Substitutions in a nanobody directed at ribosomal protein uS9

The target is small ribosomal subunit protein uS9: MAQVQYAGTGRRKNSVARVRLVPGTGKITMNGKDVRDYLPYENLITDLSQPFGITETTGSYDVLVNVNGGGFSGQAGATRHGIARALLTVDPDFRGPLKKAGMLTRDPRMKERKKYGLKKARKASQFSKR

The starting binder is a 119-residue nanobody: EVQLVESGGGVVQPGGSLRLSCAASGSTISGYVMAWYRQAPGKQRELVALINIGGKRYSADSVKGRFTISRVNAKDTVYLQMNSLRPEDTALYYCYMGLPYSRSGAEYWGQGTLVTVSS

Modelled complex:
């Protein structure tokens, strides 16, 4: 019988990442490749692994990702989102920390005051509860 | 020149206990995931327990409640306390040290220490 797997789907722009977590020592595979052979910039790897630091689970899970669409930045963001959602199936109590850190929104720009100019109330203030 | 040296294996009766030790040389264990794997004859190697860099632990369901991993970074040593041993725990036990979420794949394995549980 198979080992326990925790799954989550993440999205960012045109990217969709299907993430599976299994107990393991911190190996990440994206589309069949080691993450550092797949993503060209180390900051993307740091960014996508943030949910593990927030939940204090760094090095507790191996990550298997199938991702498509978009560029590498979008794919890394989708993966980060998918990891965060998979971690909710590990322990629902992770929701608070992950939500506070903005890891559960599918479009971080929208969460990150993406309404930045948008909270300006897309009509200067008419509708602006934002 | 990183080396992992396991010790503490041996022959023990069912219900007995053993404590395995794994000492690292050539590197500190800080910043690494430490784990114990085992391989019984004719079986695939399996993860038994791990302890991440922050000290959180995982044990496989087959040993949960009986085996406890711990680490002492100041001694560059990791332990596996094995209680209530069963014949199916008989295996070669390997220490593992790895850098999580790293493309370098920096990982190190010990030579293994044999645990035999038999009446």

Numbering runs sequentially along each chain rather than following an antibody scheme. All structures and outcomes here come from computational prediction, and real binding may differ.

The site centers on two target loops, G24 to K27 and E56 to S60, bordered by strand residues P23, I28 and Y61 and helical residues R36, S49 and F52. At the start, the binder's CDR3 places Y101 between the loops and pairs E107 with target K27. CDR1 contributes V33, and CDR2 contributes L50, N52 and Y58. Each step modifies the working design, meaning the best so far, which is initially the starting nanobody.

1. A35P sharply reduces predicted binding. Binder A35, at the end of CDR1, only grazes target T25, and with proline the complex can no longer be modelled with confidence. So small a contact hardly explains the loss. More likely proline, which lacks a backbone NH, disturbs the strand supporting the binding surface. Alanine stays.

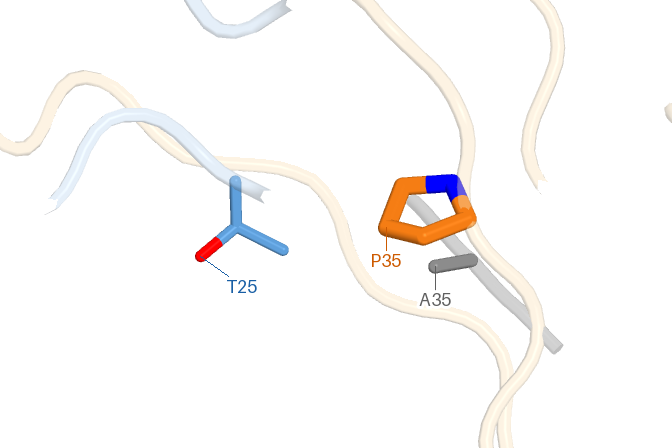
A35P beside target T25, with the old side chain in gray, the new one in orange and target residues in blue. The close-ups each come from a single predicted structure, whose polar contacts are dashed; some don't hold up in repeat predictions, and the text doesn't count them.

2. P100H with Y101L comes out far behind in the prediction and is dropped. Binder P100 rests against target T58 and G59. Its neighbor Y101 lies among target G26, I28, S49, F52, T58 and G59, hydrogen bonding backbone to backbone with G26 and also to the main chain of Y61. The variant has no reliable pose. Losing either the proline's rigidity or the broad aromatic ring could be responsible.

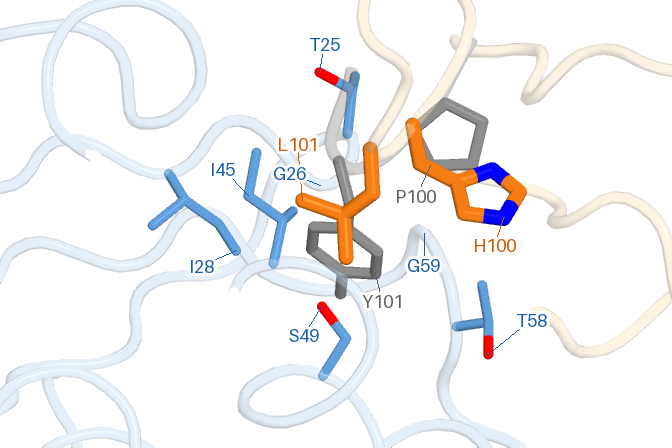
P100H and Y101L with target G26, I28, S49, T58 and G59.

3. With Y101F and S104P, predicted binding is improved, and the pair enters the working design. Binder F101 keeps the backbone bond to target G26 and most of the same pocket. It gives up Y61 and G59, while its backbone gains a hydrogen bond to target R36. Binder S104 only brushed R36, whereas P104 sits against target D34. The tyrosine hydroxyl appears dispensable and proline may steady CDR3, but neither substitution can be credited separately.

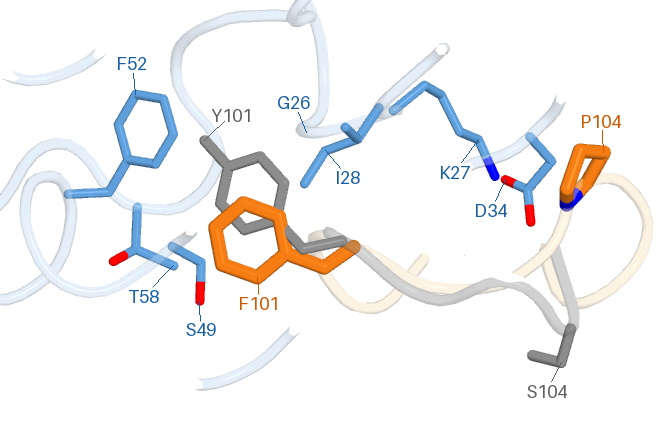
Y101F and S104P with target G26, I28, D34, S49, F52 and T58.

4. V33F with Y58K is expected to give a much weaker binder. Binder V33 fits against target T25 and G59, and binder Y58 covers target P23; after the change, no dependable pose emerges. Phenylalanine may be too large for the space between the target loops, and lysine lacks the flat face that suits a proline ring. Neither is kept.

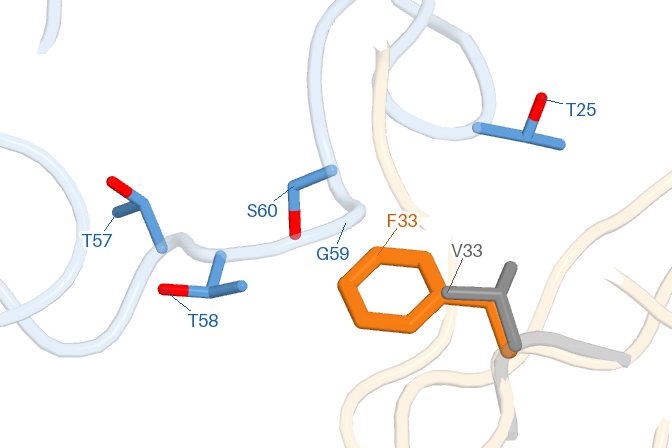
V33F laid onto the earlier design's pose, with target T25, T58 and G59.

5. P100N is predicted to destabilize the complex severely. The contact of binder P100 with target T58 and G59 gives way to an uncertain placement of the whole nanobody. Because this is a lone substitution, it points directly to the proline, which probably supplies a compact nonpolar surface and shapes the backbone leading into F101. That would also fit step 2. Proline remains.

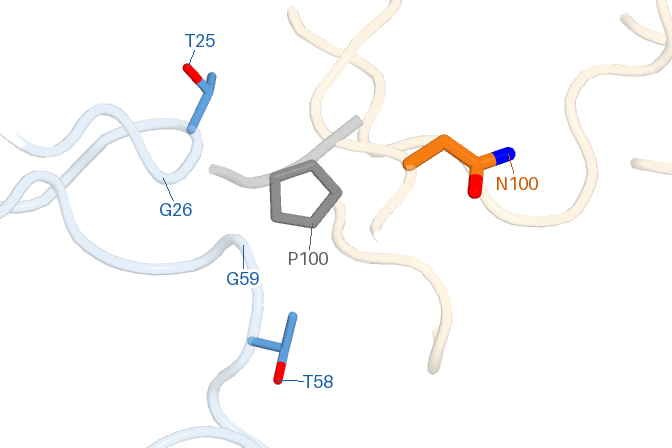
P100N overlaid on the earlier pose, near target T25, G26, T58 and G59.

6. A35E with Y96W falls far behind the working design in the prediction and is discarded. Both binder positions face target T25: A35 touches it lightly, while Y96 lies against it and hydrogen bonds to it. The variant cannot be placed confidently. Glutamate may bring charge into a confined space, and tryptophan adds bulk while removing the hydroxyl, so either could be at fault.

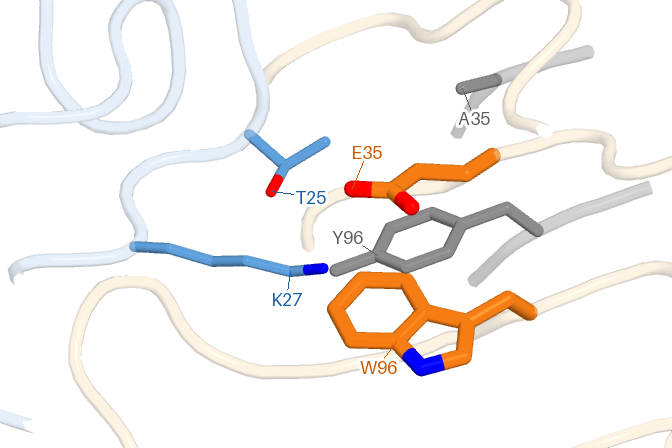
A35E and Y96W with target T25 and K27.

7. For V33I with S102D, predicted binding is greatly reduced, and neither carries forward. Binder V33 meets target T25 and G59, while binder S102 lies at the fringe of target K27, D34 and R36. No trustworthy pose remains. Even one extra carbon at 33 might crowd the loops. Alternatively, aspartate at 102 might be repelled by D34 despite the basic residues nearby.

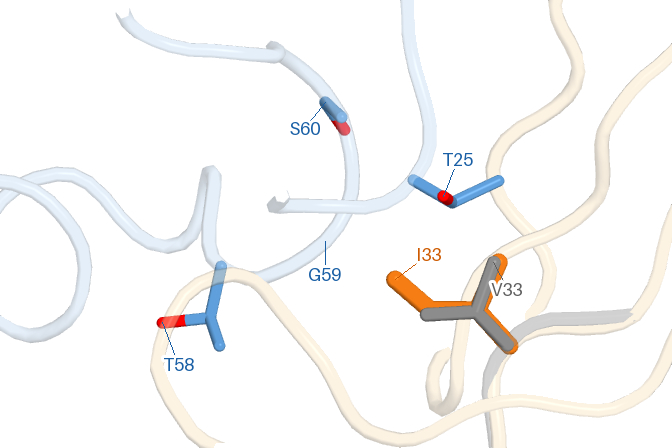
V33I superimposed on the earlier pose, with target T25, T58, G59 and S60.

8. Y58F is expected to make a weaker binder, so tyrosine stays. Either ring at binder position 58 lies against target P23, and the contacts do not explain the difference. The hydroxyl may help through solvation or by supporting the nanobody's own structure.

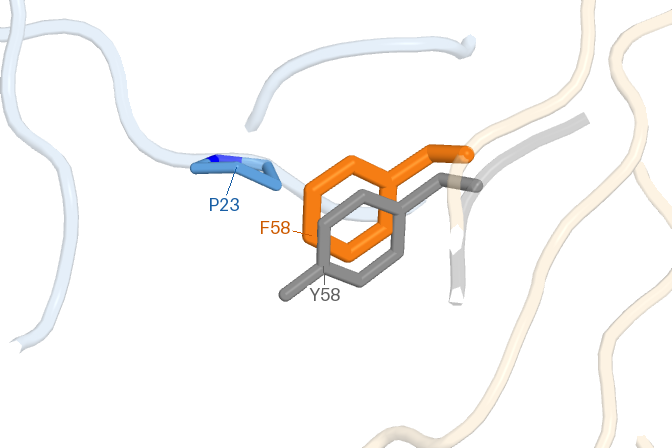
Y58F next to target P23.

9. L50M with N52D reduces predicted binding by a wide margin and is set aside. Binder L50 contacts target G24, and binder N52 touches target G59 and hydrogen bonds to S60. The variant's pose is unresolved. Aspartate removes the amide's hydrogen bond donor and brings negative charge near target E56, which is a plausible cause, though methionine may also contribute.

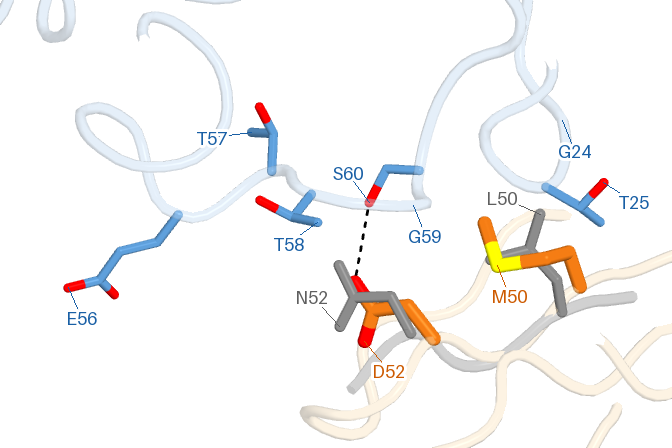
L50M and N52D with target G24, E56, G59 and S60.

10. G54Y comes out far ahead in the prediction and joins the working design. Binder G54 has no steady contact, but tyrosine reaches target E56 and T58 and hydrogen bonds to T58. Elsewhere, binder N52 regains a bond to the E56 backbone, binder I53 meets T58, and the backbone of binder S102 bonds to target K27, although P100 loses touch with target G59. The ring seems to fill unused space along this target loop and settle the surrounding interface.

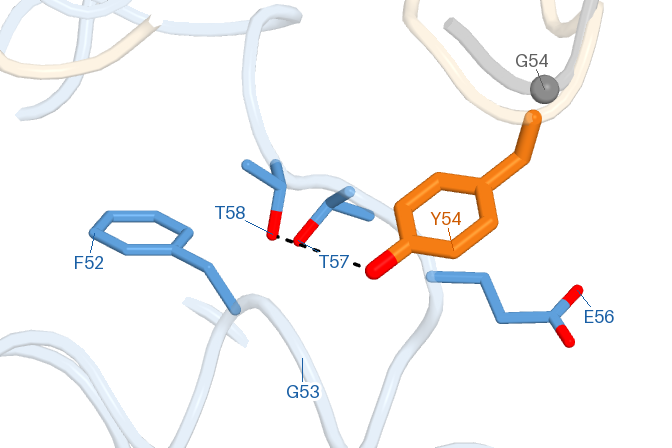
G54Y with target F52, G53, E56, T57 and T58.

11. V33T with E107D leaves predicted binding essentially unchanged and is not adopted. Binder T33, close to valine in size and shape, retains target T25 and G59 and adds a hydrogen bond to the G59 backbone. Binder D107 preserves the salt bridge to target K27. Binder L50 picks up target S60 and P100 recovers G59, but I53 loses its contact with target T58 and Y54 its hydrogen bond there. These gains and losses may simply cancel.

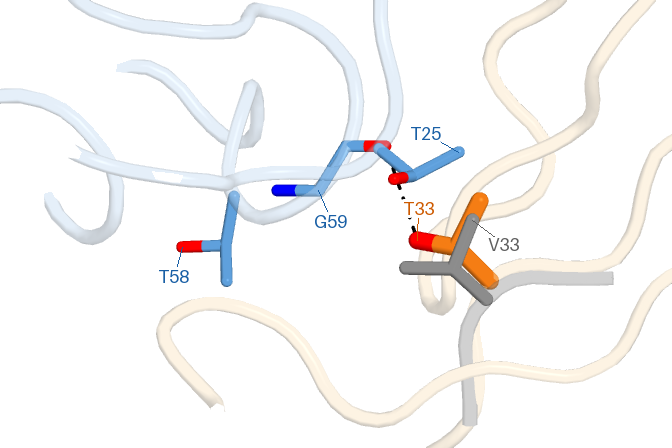
V33T with target T25, T58 and G59.

12. Y54F with L99I comes out about level in the prediction, and the working design stands. Binder F54 still covers target E56 and T58, without the hydrogen bond, and neither residue at binder position 99 makes steady contact. Binder P100 regains target G59, while S102 loses its backbone bond to target K27. The ring at 54 appears to matter more than its hydroxyl.

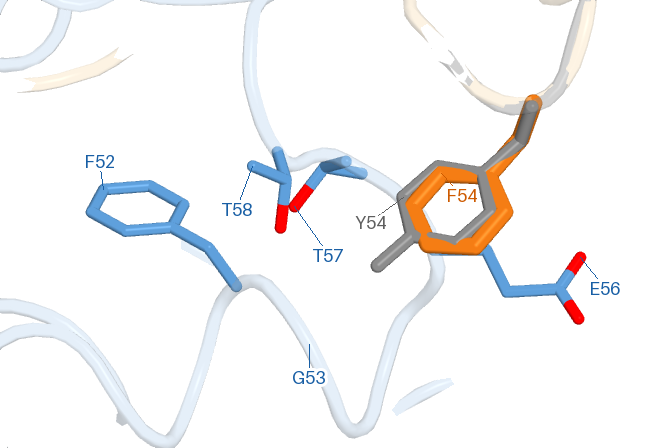
Y54F alongside target E56, T57 and T58.

13. I53Y is predicted to destabilize the complex considerably, so isoleucine is retained. Binder I53 leans on target T58, whereas tyrosine finds no steady partner, and neighboring Y54 loses its hydrogen bond to T58. Added contacts, from binder L47 to target P23 and P100 to G59, do not compensate. Those losses at T58 also occur in step 11 without a net penalty, so the larger ring may be disturbing CDR2 in ways the contacts do not show.

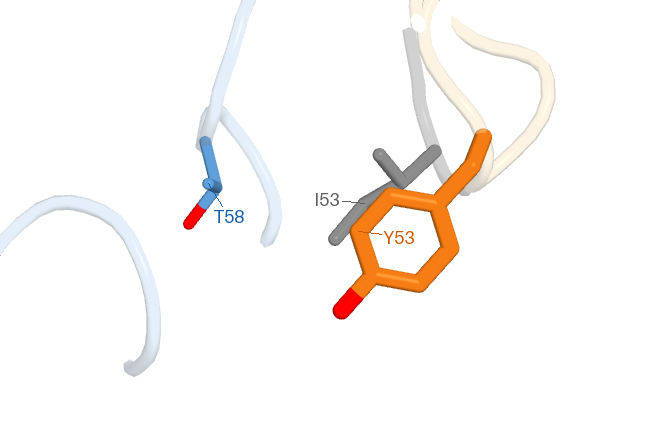
I53Y near target T58.

14. With Y54F and E107D, predicted binding is about the same, and neither is taken up. Binder F54 again covers target E56 and T58 without the hydrogen bond, and D107 again pairs with target K27. Binder P100 gains target G59, while binder R103 loses a backbone bond to K27. Together with steps 11 and 12, this suggests that either ring serves at 54 and either acid at 107.

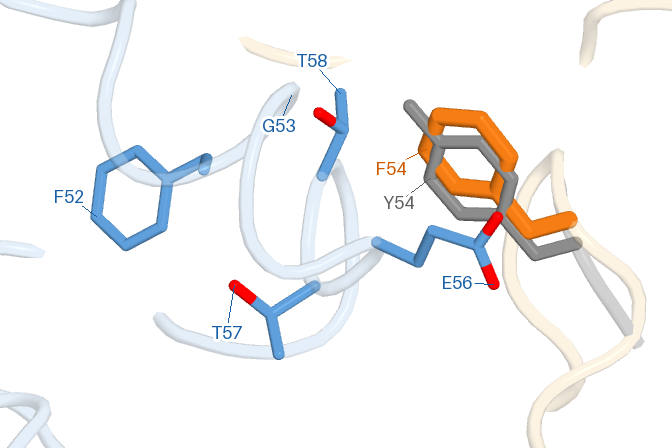
Y54F with target F52, G53, E56, T57 and T58.

15. L50T with K56R is expected to give a stronger binder and becomes the working design. Binder L50 rested on target G24, while the smaller threonine only skims G24 and T25. Binder K56 touched target E56 and bonded to the backbone of target T55; arginine instead lies along target T57. Binder N52 loses target G59, I53 loses T58, and Y54 loses its hydrogen bond to T58. The contacts do not readily explain the gain, and the two substitutions cannot be separated.

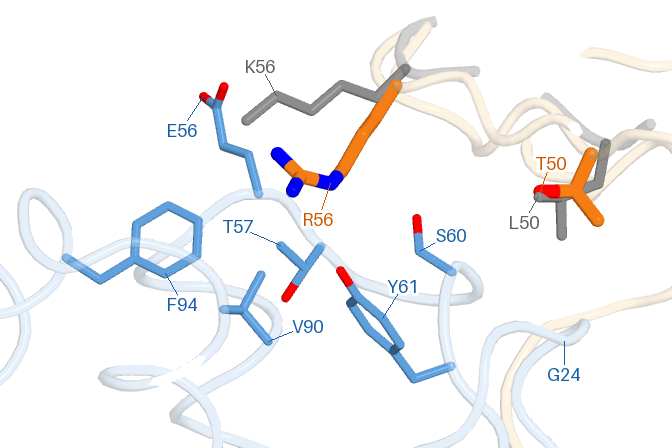
L50T and K56R with target G24, E56, T57 and S60.

The best design overall carries L50T, G54Y, K56R, Y101F and S104P. It has a confidently modelled interface and comes out far ahead of the start in the prediction.

Its sequence is: EVQLVESGGGVVQPGGSLRLSCAASGSTISGYVMAWYRQAPGKQRELVATINIYGRRYSADSVKGRFTISRVNAKDTVYLQMNSLRPEDTALYYCYMGLPFSRPGAEYWGQGTLVTVSS

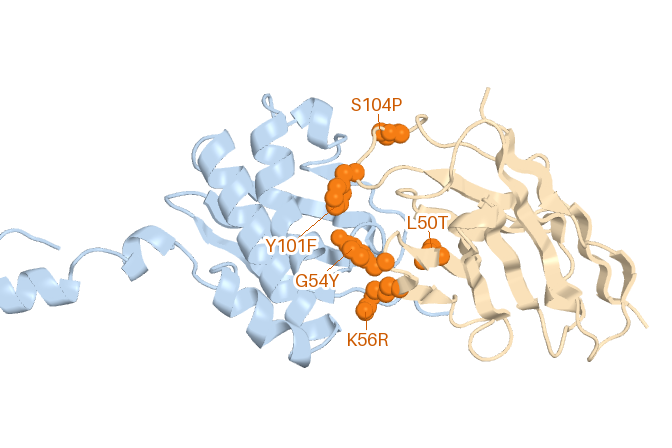
The final complex, with the target in pale blue, the binder in pale orange and side chains that differ from the start as orange spheres.

Against this target, the predictions favor a CDR3 that keeps proline at 100 and presents an aromatic ring at 101 to target I28, S49, F52 and T58, with a backbone bond to G26. In the final model, binder S102 and R103 hydrogen bond to target K27, R103 forms a salt bridge with target D37, and P104 rests on target D34. Either glutamate or aspartate at binder 107 can pair with K27.

In CDR2, the clearest predicted gain is an aromatic ring at binder 54 against target E56. The favored surroundings are isoleucine at 53, asparagine at 52 bonding to the target's E56 to S60 loop, tyrosine at 58 over target P23, and T50 together with R56. Facing target T25, the predictions favor a small branched side chain at binder 33, with A35 and Y96 retained.

They argue against proline at 35, asparagine at 100, tyrosine at 53 and phenylalanine at 58, each tested alone. Larger residues at 33 or 96, leucine at 101, lysine at 58, and acids at 35, 52 or 102 are also suspect, though these fare poorly only as parts of pairs.